Fitting a nanobody to a helical DUF465 protein

How does a binder grip helices where charged side chains lie beside small patches of nonpolar surface? Burying the patches can pay, but covering a charge without giving it a partner has a cost. That is the problem posed by this DUF465 domain-containing protein from Acidobacteriota. All structures and binding effects here are computed, and none is measured.

The target sequence: MSYESIKAELLKNDAEFKRLYQEHQDCEGRLESIQEQGNLSADEETQAKAIKLHKLALKDRMESIIRSHSAT

The starting nanobody: QVQLVESGGGLVQAGGSLRLSCAASGITFSTYIVGWYRQAPGKERELVAGILGLLAVAYYADSVKGRFTISRDNAKNTVYLQMNSLKPEDTAVYYCAADRARRGSPDYWGQGTQVTVSS

This is the structural model for those sequences.
């Protein structure tokens, strides 16, 4: 199965993957909202960096799950 | 009704340690960005540390990195701030806050707990 086919099946059928995906989308929305404000305070910059790291960790975990389905 | 209750503040000598707790009712902390903020007299409230998301990603203000540790216990719906190597400049009211909104401001605040570090 292709990467996109495995992802689509997981989004339909895997509760953990759905939660990871939704949280990744939430992180994207939050970063967009922060950037729309413009001039970030130091606290806002620190929080934005943490959201970016979390978003990357979510993507890495989702890709690991997809890869495990390709191997089996 | 959402309620955040801080505890663990007090008076401590410089170099000492304190552990703050924030217990929540009415929300599930693991679905929020949960942070500790502090405000000293005459200063603006500032971020100290936060923990976010399913993966419990922790982050810290530069002034407390290496000295403070944030953690979360999902079963108790509680977030902790372990404060080590305390300095007089850490003296402040510490607030727990929870944020789910995508606007960068916390939705809920606790009433605060006083931390005083004597030299």
């Amino acid at each position: 199965m292709s990467y996109e086919s495995i992802k689509a099946e997981l989004l339909k059928n895997d509760a953990e993957f759905k939660r990871l995906y939704q949280e990744h989308q939430d992180c994207e929305g939050r970063l967009e909202s922060i950037q729309e404000q413009g001039n970030l305070s130091a606290d806002e910059e620190t929080q934005a960096k943490a959201i970016k790291l979390h978003k990357l960790a979510l993507k890495d975990r989702m890709e690991s799950i997809i890869r495990s389905h390709s191997a089996t | 009704q959402v309620q955040l209750v801080e505890s663990g503040g007090g008076l401590v000598q410089a170099g000492g340690s304190l552990r703050l707790s924030c217990a929540a009712s009415g929300i599930t902390f693991s679905t929020y960005i949960v942070g500790w903020y502090r405000q000293a007299p005459g200063k603006e409230r500032e971020l100290v540390a936060g923990i976010l998301g399913l993966l419990a990603v922790a982050y810290y203000a530069d002034s407390v990195k290496g000295r403070f540790t944030i953690s979360r216990d999902n079963a108790k719906n509680t977030v902790y701030l372990q404060m080590n190597s305390l300095k007089p400049e850490d003296t402040a009211v510490y607030y727990c806050a929870a944020d789910r909104a995508r606007r960068g401001s916390p939705d809920y605040w606790g009433q605060g707990t006083q931390v005083t570090v004597s030299s």

Numbering runs sequentially along each chain, without an antibody scheme. Target residues are labelled as such, and all others are the binder's. Each step applies its swaps to the incumbent, the best design so far.

At the start, CDR2 lies along target R19, L20 and E23 and the stretch from target T46 to L58. Framework L47 meets target D43 and T46, while CDR3 forms salt bridges with target D26 and R30.

1. What is the expected effect of I33K/V57T/A101D on binding? Essentially none, so the incumbent stays. In CDR1, K33 trades isoleucine's contact with target R30 and I51 for a hydrogen bond to target Q47. In CDR2, T57 stays against target H54 and adds a hydrogen bond to it. In CDR3, the previously unengaged position 101 forms a salt bridge with target R30. The polar gains may simply offset the lost nonpolar contact.

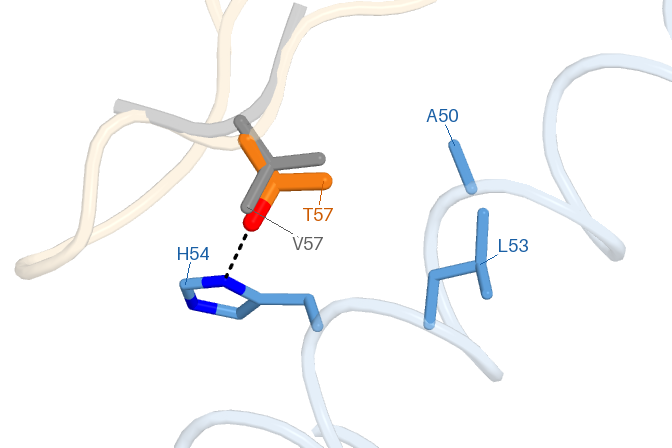
V57T near target A50, L53 and H54, with the old side chain gray, the new one orange and target residues blue. Throughout, dashed lines are the polar contacts of just the one model drawn; the text counts only contacts that most of the models share.

2. How does L54E/D99Y look for binding? Very poor: predicted binding falls sharply, and the variant cannot be placed reliably. L54 in CDR2 rests against target R19, L20 and E23, so glutamate would bring a negative charge beside another. Tyrosine in CDR3 gives up D99's salt bridge with target R30. Either could be responsible.

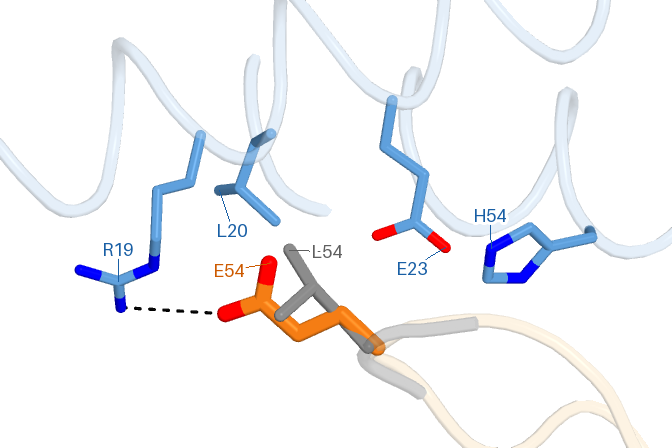
L54E beside target R19, L20, E23 and H54.

3. True or false: L52F/L54T/V57I changes binding very little. False; predicted binding deteriorates, and no dependable arrangement emerges. All three swaps lie in CDR2, where L52 meets target A50 and H54, and V57 shares that histidine. Phenylalanine and isoleucine may crowd this spot, while threonine may be too short to replace L54 against target R19 and L20.

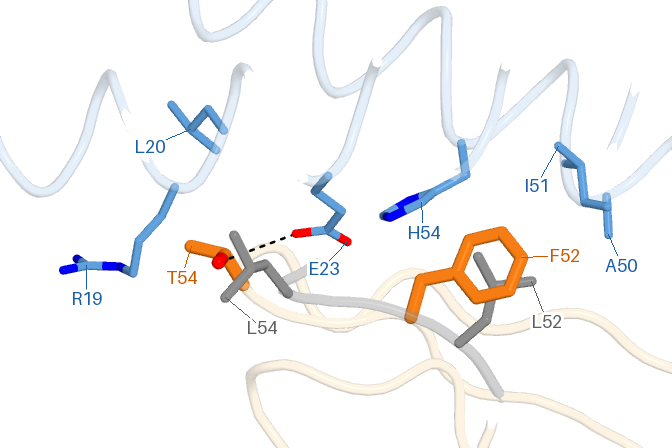
L54T and L52F with target R19, L20, E23, A50, I51 and H54.

4. Is L52R/R103N a good idea or a bad one? A bad one: predicted affinity plunges, leaving the binding geometry uncertain. R103 in CDR3 only grazes target S33, so it has little contact to lose. The likelier difficulty is a long, charged arginine where L52 nestles against target A50 and H54.

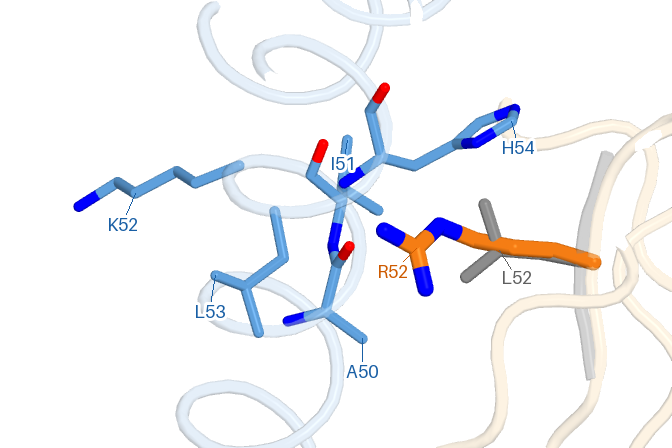
L52R laid onto the incumbent's pose, near target A50, I51 and H54.

5. In short, what should G53N/D99M do to binding? It is expected to diminish it greatly, and the complex is no longer modelled convincingly. G53 in CDR2 skims target E23 and H54, and may leave no room for a side chain. Methionine also cannot replace D99's salt bridge with target R30.

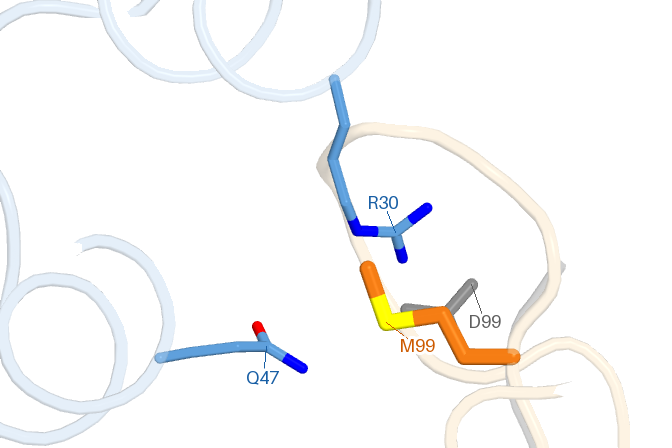
D99M laid onto the incumbent's pose, near target R30 and Q47.

6. What are the prospects for L52I/V57L/R103P? Promising: predicted binding improves, and this becomes the incumbent. I52 keeps target H54 and meets target I51 instead of A50. The longer L57 covers target A50 and L53 as well as H54. P103 settles against target R30 and I51, where arginine only grazed target S33.

Elsewhere, T31's backbone hydrogen-bonds to target R30, Y37 hydrogen-bonds to target Q47, and R100 pairs with target D26, while R102 loses its hold on target G29, R30 and S33. Broader nonpolar coverage plausibly helps, though no single swap can claim the gain.

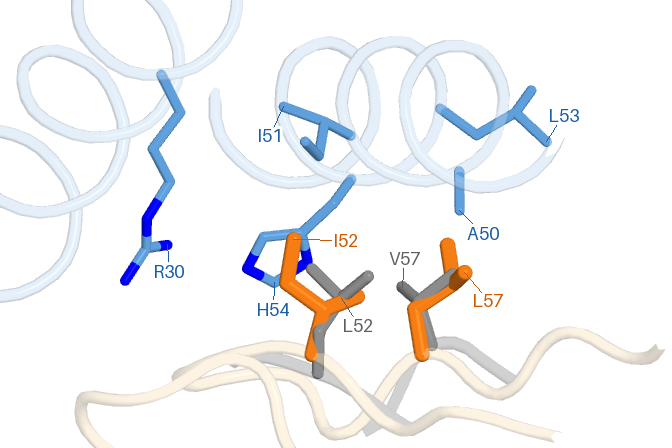
L52I and V57L among target A50, I51, L53 and H54.

7. True or false: I52L/D99W/R102A leaves binding much as it is. False; predicted binding collapses, with no trustworthy placement. Position 52, against target I51 and H54, merely reverts to the starting leucine. D99 now only brushes target R30 and Q47, and R102 brushes target S33 and Q37. Tryptophan's bulk is a reasonable suspect, but these light contacts do not settle the cause.

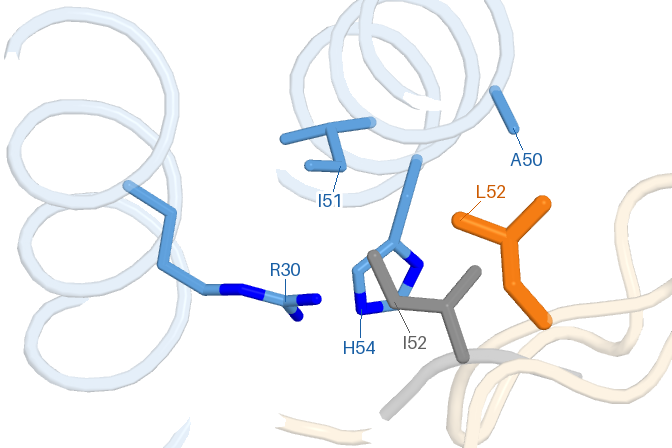
I52L near target R30, A50, I51 and H54.

8. Good idea or bad, Y32F/L54P/L55I? Bad; computed affinity drops steeply, and the fit becomes unclear. Y32 in CDR1 has only glancing contact with target R30. L54, however, leans on target R19 and L20 and makes a backbone hydrogen bond to target E23, which proline could disrupt because it lacks an amide hydrogen. Isoleucine's early branch may also fit less well than L55 against target H54, A57 and L58.

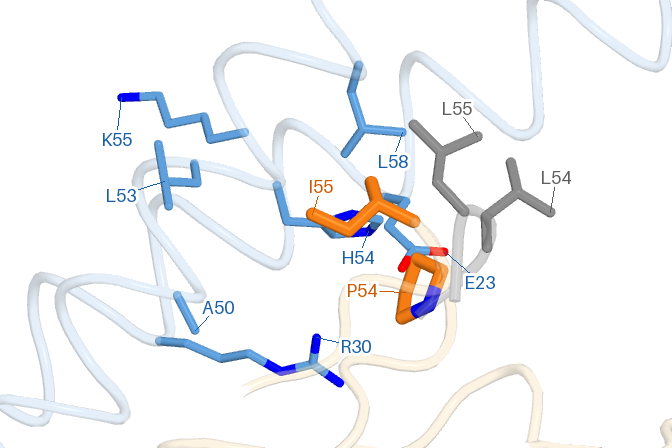
L55I and L54P laid onto the incumbent's pose, near target E23, H54 and L58.

9. What effect is expected from D99F/R102Y/G104A? Much weaker binding, with no credible model of the complex. Aromatic rings replace charged CDR3 residues that sit lightly by target R30 and Q47 (D99) and target S33 and Q37 (R102). G104 bonds to target Q47 through its backbone. The added bulk may prevent the loop from settling.

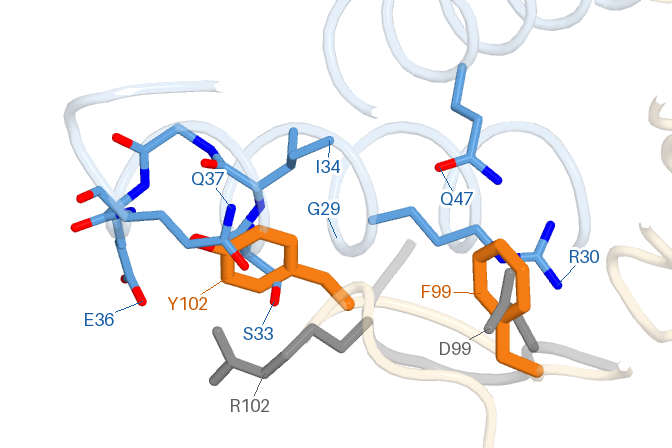
R102Y and D99F laid onto the incumbent's pose, near target R30, S33, Q37 and Q47.

10. How does S30Y/I33V/G104L look? Poor; modelled binding deteriorates. Y30 in CDR1, like serine, hardly reaches target E23. The shorter V33 keeps target R30 but loses target I51. L104 retains the backbone bond to target Q47 and adds contact with target D43, E44 and Q47, polar company for a leucine. The Y37 bond to target Q47, the R100 bridge to target D26 and P103's contact with target R30 disappear, apparently outweighing the new surface.

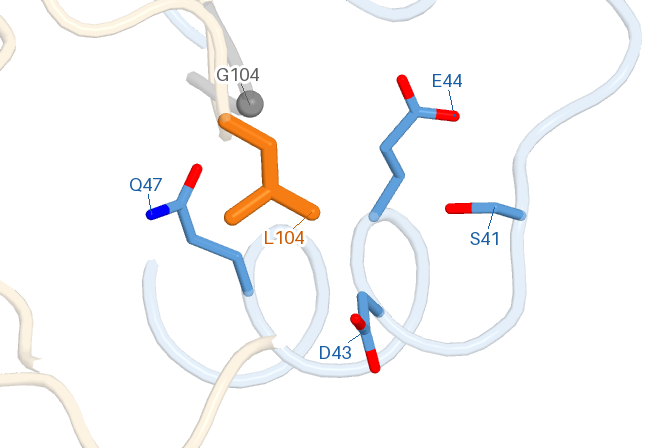
G104L beside target S41, D43, E44 and Q47.

11. True or false: I52D/L57D/Y59N makes little difference to binding. False; predicted binding is far weaker, and the nanobody finds no reliable seat. I52 and L57 together cover target A50, I51, L53 and H54, a largely nonpolar patch where aspartates would probably be costly to bury. Asparagine also removes the Y59 ring in CDR2, which lies against target Q47 and A50 and hydrogen-bonds to the former.

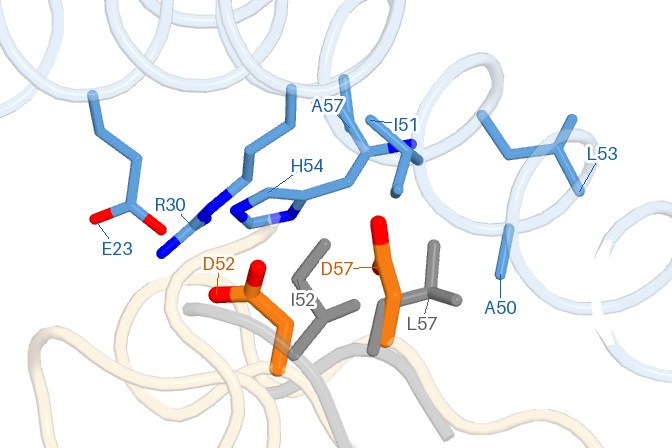
I52D and L57D laid onto the incumbent's pose, near target A50, I51, L53 and H54.

12. Would I33L/G53A/P103G be a good move or a bad one? A bad one; expected affinity falls a long way, and the docking is doubtful. I33 and P103 both meet target R30 and I51. Leucine reshapes that contact, while glycine removes the proline ring and may loosen CDR3. Alanine could also crowd G53's place by target E23 and H54.

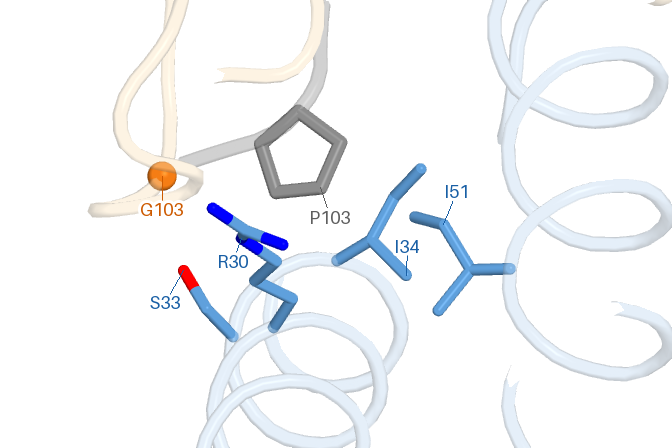
P103G laid onto the incumbent's pose, near target R30, S33, I34 and I51.

13. Briefly, what is the forecast for L55F/D99S? It is expected to enhance binding, and it becomes the incumbent. F55 keeps leucine's contacts with target H54, A57 and L58 and extends to target L20 and R61, suggesting that this patch has room for a broad ring. S99 just brushes target R30, so little is given up with the aspartate. R102 gains a salt bridge to target E36, and the backbone bond to target Q47 passes from G104 to P103. The ring is an attractive explanation, but it is not tested alone.

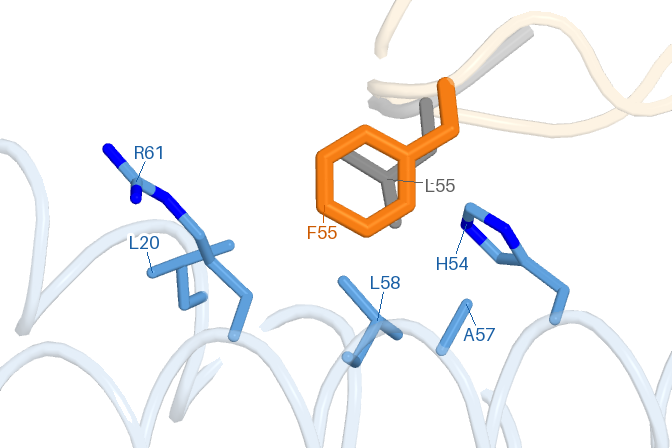
L55F among target L20, H54, A57, L58 and R61.

14. How does F29L/A101I/P106F shape up? Well: predicted binding improves, making this the incumbent. Where alanine only skims target G29, R30 and S33, I101 lies against target E23, D26 and C27 and bonds to target R30 through its backbone. Positions 29 in CDR1 and 106 in CDR3 have no steady target contact before or after, though they could influence loop shape.

Y59 hydrogen-bonds to target Q47, R102 gains contact with target D26, and P103 with target G29. T31 and I33 let go of target R30, and Y37 of target Q47. The closer seating of position 101 is the most visible candidate for the gain.

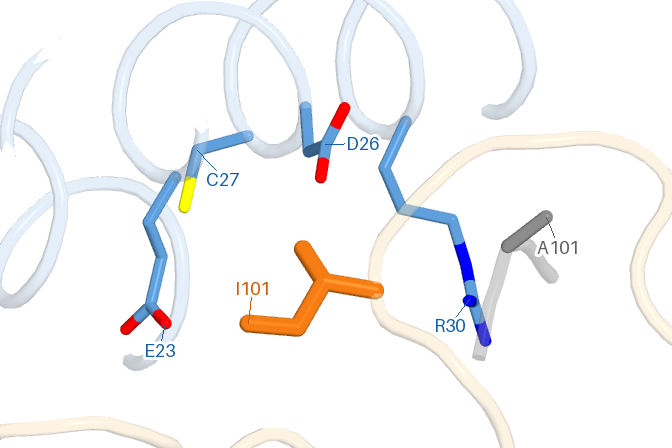
A101I near target E23, D26, C27 and R30, with the old binder laid onto the new pose.

15. True or false: I52N/F55M/I101Y hardly alters binding. False; computed binding worsens drastically, and the interface cannot be defined with confidence. Asparagine makes position 52 polar against target A50, I51 and H54. Methionine removes the ring spanning target L20, L58 and R61, and tyrosine may be too large for I101's place by target E23, D26 and C27.

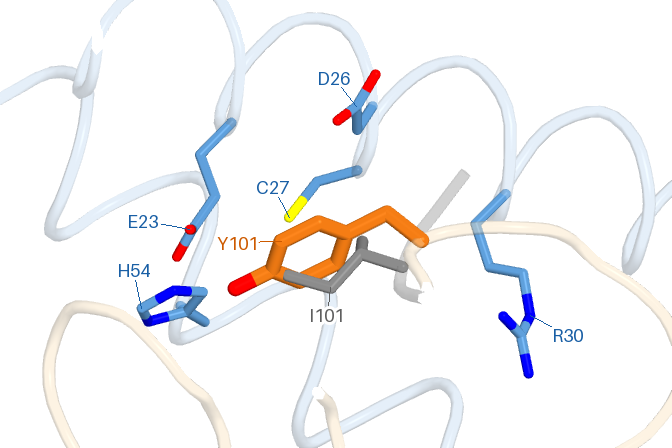
I101Y laid onto the incumbent's pose, near target E23, D26, C27 and R30.

16. Is L57Y/Y59Q a good or bad idea? Bad; predicted affinity drops heavily, and no convincing pose remains. Tyrosine may overfill L57's spot against target A50, L53 and H54. Glutamine can hydrogen-bond, but lacks the flat face that Y59 presents to target Q47 and A50.

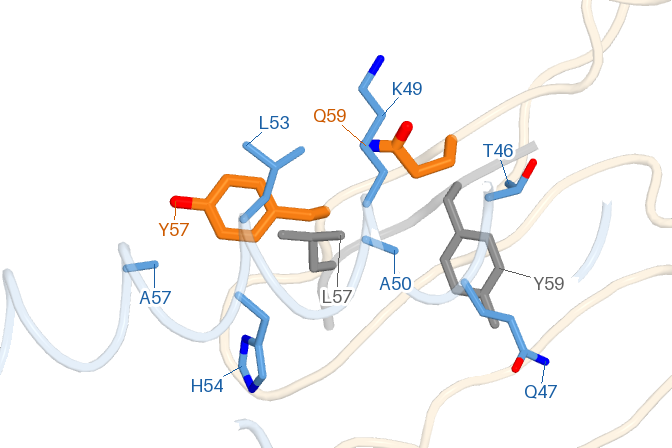
Y59Q and L57Y near target Q47, A50, L53 and H54.

17. What should we expect of R100Y/I101K/P103V? Greatly diminished binding is predicted. Y100 keeps arginine's backbone bond to target R30. K101, however, only grazes that residue, losing isoleucine's backbone bond and its seat on target E23, D26 and C27. V103 leaves target G29 and R30 for target I34, Q47 and I51. I33 regains target R30, but R102 loses target D26. CDR3 seems to slip off the acidic stretch, even with a lysine on offer.

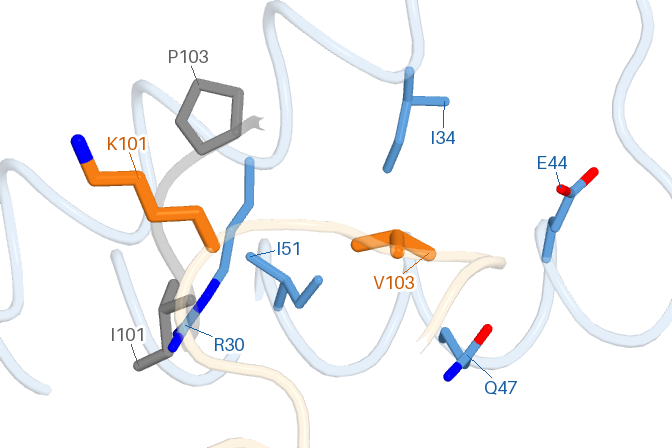
P103V and I101K near target R30, I34, Q47 and I51, with the old binder laid onto the new pose.

18. How does Y59H/P103S fare? Poorly; predicted binding weakens. H59 still lies against target Q47 and A50 but lacks tyrosine's hydrogen bond. S103 exchanges proline's snug contact with target G29 and R30 for a backbone bond to the latter. New hydrogen bonds from S99 to target R30 and from R102 to the backbone of target Q25, plus F106's contact with target Q47, apparently do not compensate.

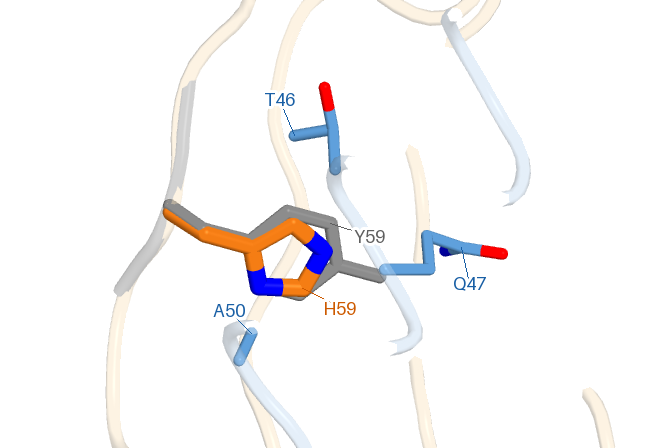
Y59H beside target T46, Q47 and A50.

19. True or false: I33Q/I52N has little effect on binding. False; predicted binding deteriorates severely, and the pose shifts. Q33 moves from target I51 to H54. N52 hydrogen-bonds to target E23 and H54 instead of covering target A50, I51 and H54. In the framework, L47 loses target D43 and T46, while Y37 and R45 reach target T46 and E44 reaches target A42. The amides find partners, seemingly at the expense of the nonpolar fit around target I51.

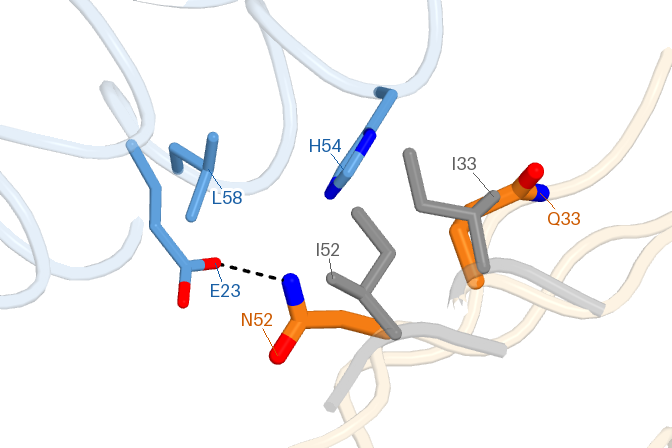
I52N and I33Q near target E23, H54 and L58, with the old binder laid onto the new pose.

The best design overall comes from step 14 and carries L52I/V57L/R103P, L55F/D99S and F29L/A101I/P106F. It is predicted to bind far better than the starting nanobody, with a confidently modelled interface.

Its sequence: QVQLVESGGGLVQAGGSLRLSCAASGITLSTYIVGWYRQAPGKERELVAGIIGLFALAYYADSVKGRFTISRDNAKNTVYLQMNSLKPEDTAVYYCAASRIRPGSFDYWGQGTQVTVSS

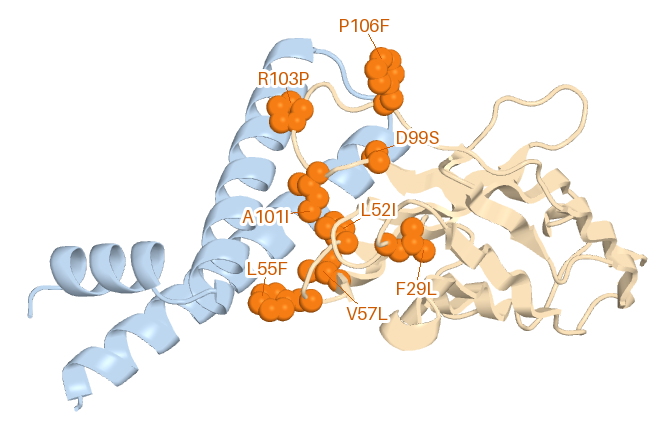
The final complex, with the target pale blue, the binder pale orange and side chains that differ from the start as orange spheres.

So what does this target want? Because swaps come in groups, individual preferences are inferences. The predictions favor a largely nonpolar CDR2: medium aliphatic side chains at 52 and 57 over target A50, I51, L53 and H54, leucine at 54 by target R19, L20 and E23, and phenylalanine at 55 reaching target L20, L58 and R61. They also favor glycine at 53 and tyrosine at 59, which offers target Q47 both a ring and a hydrogen bond. I33 covers target I51, and framework L47 holds target D43 and T46.

In CDR3, the predictions favor isoleucine at 101 against target E23, D26 and C27, and proline at 103 against target G29 and R30. The backbones of 100 and 101 bond to target R30, and R102 rests on target D26. A small residue suits 99, where the starting salt bridge appears dispensable.

They argue against polar or charged side chains at 52, bulky ones at 99, and replacing L54 or Y59 with the residues tried here. Extra hydrogen bonds and salt bridges bring no predicted gain in the variants that give up close nonpolar contact for them.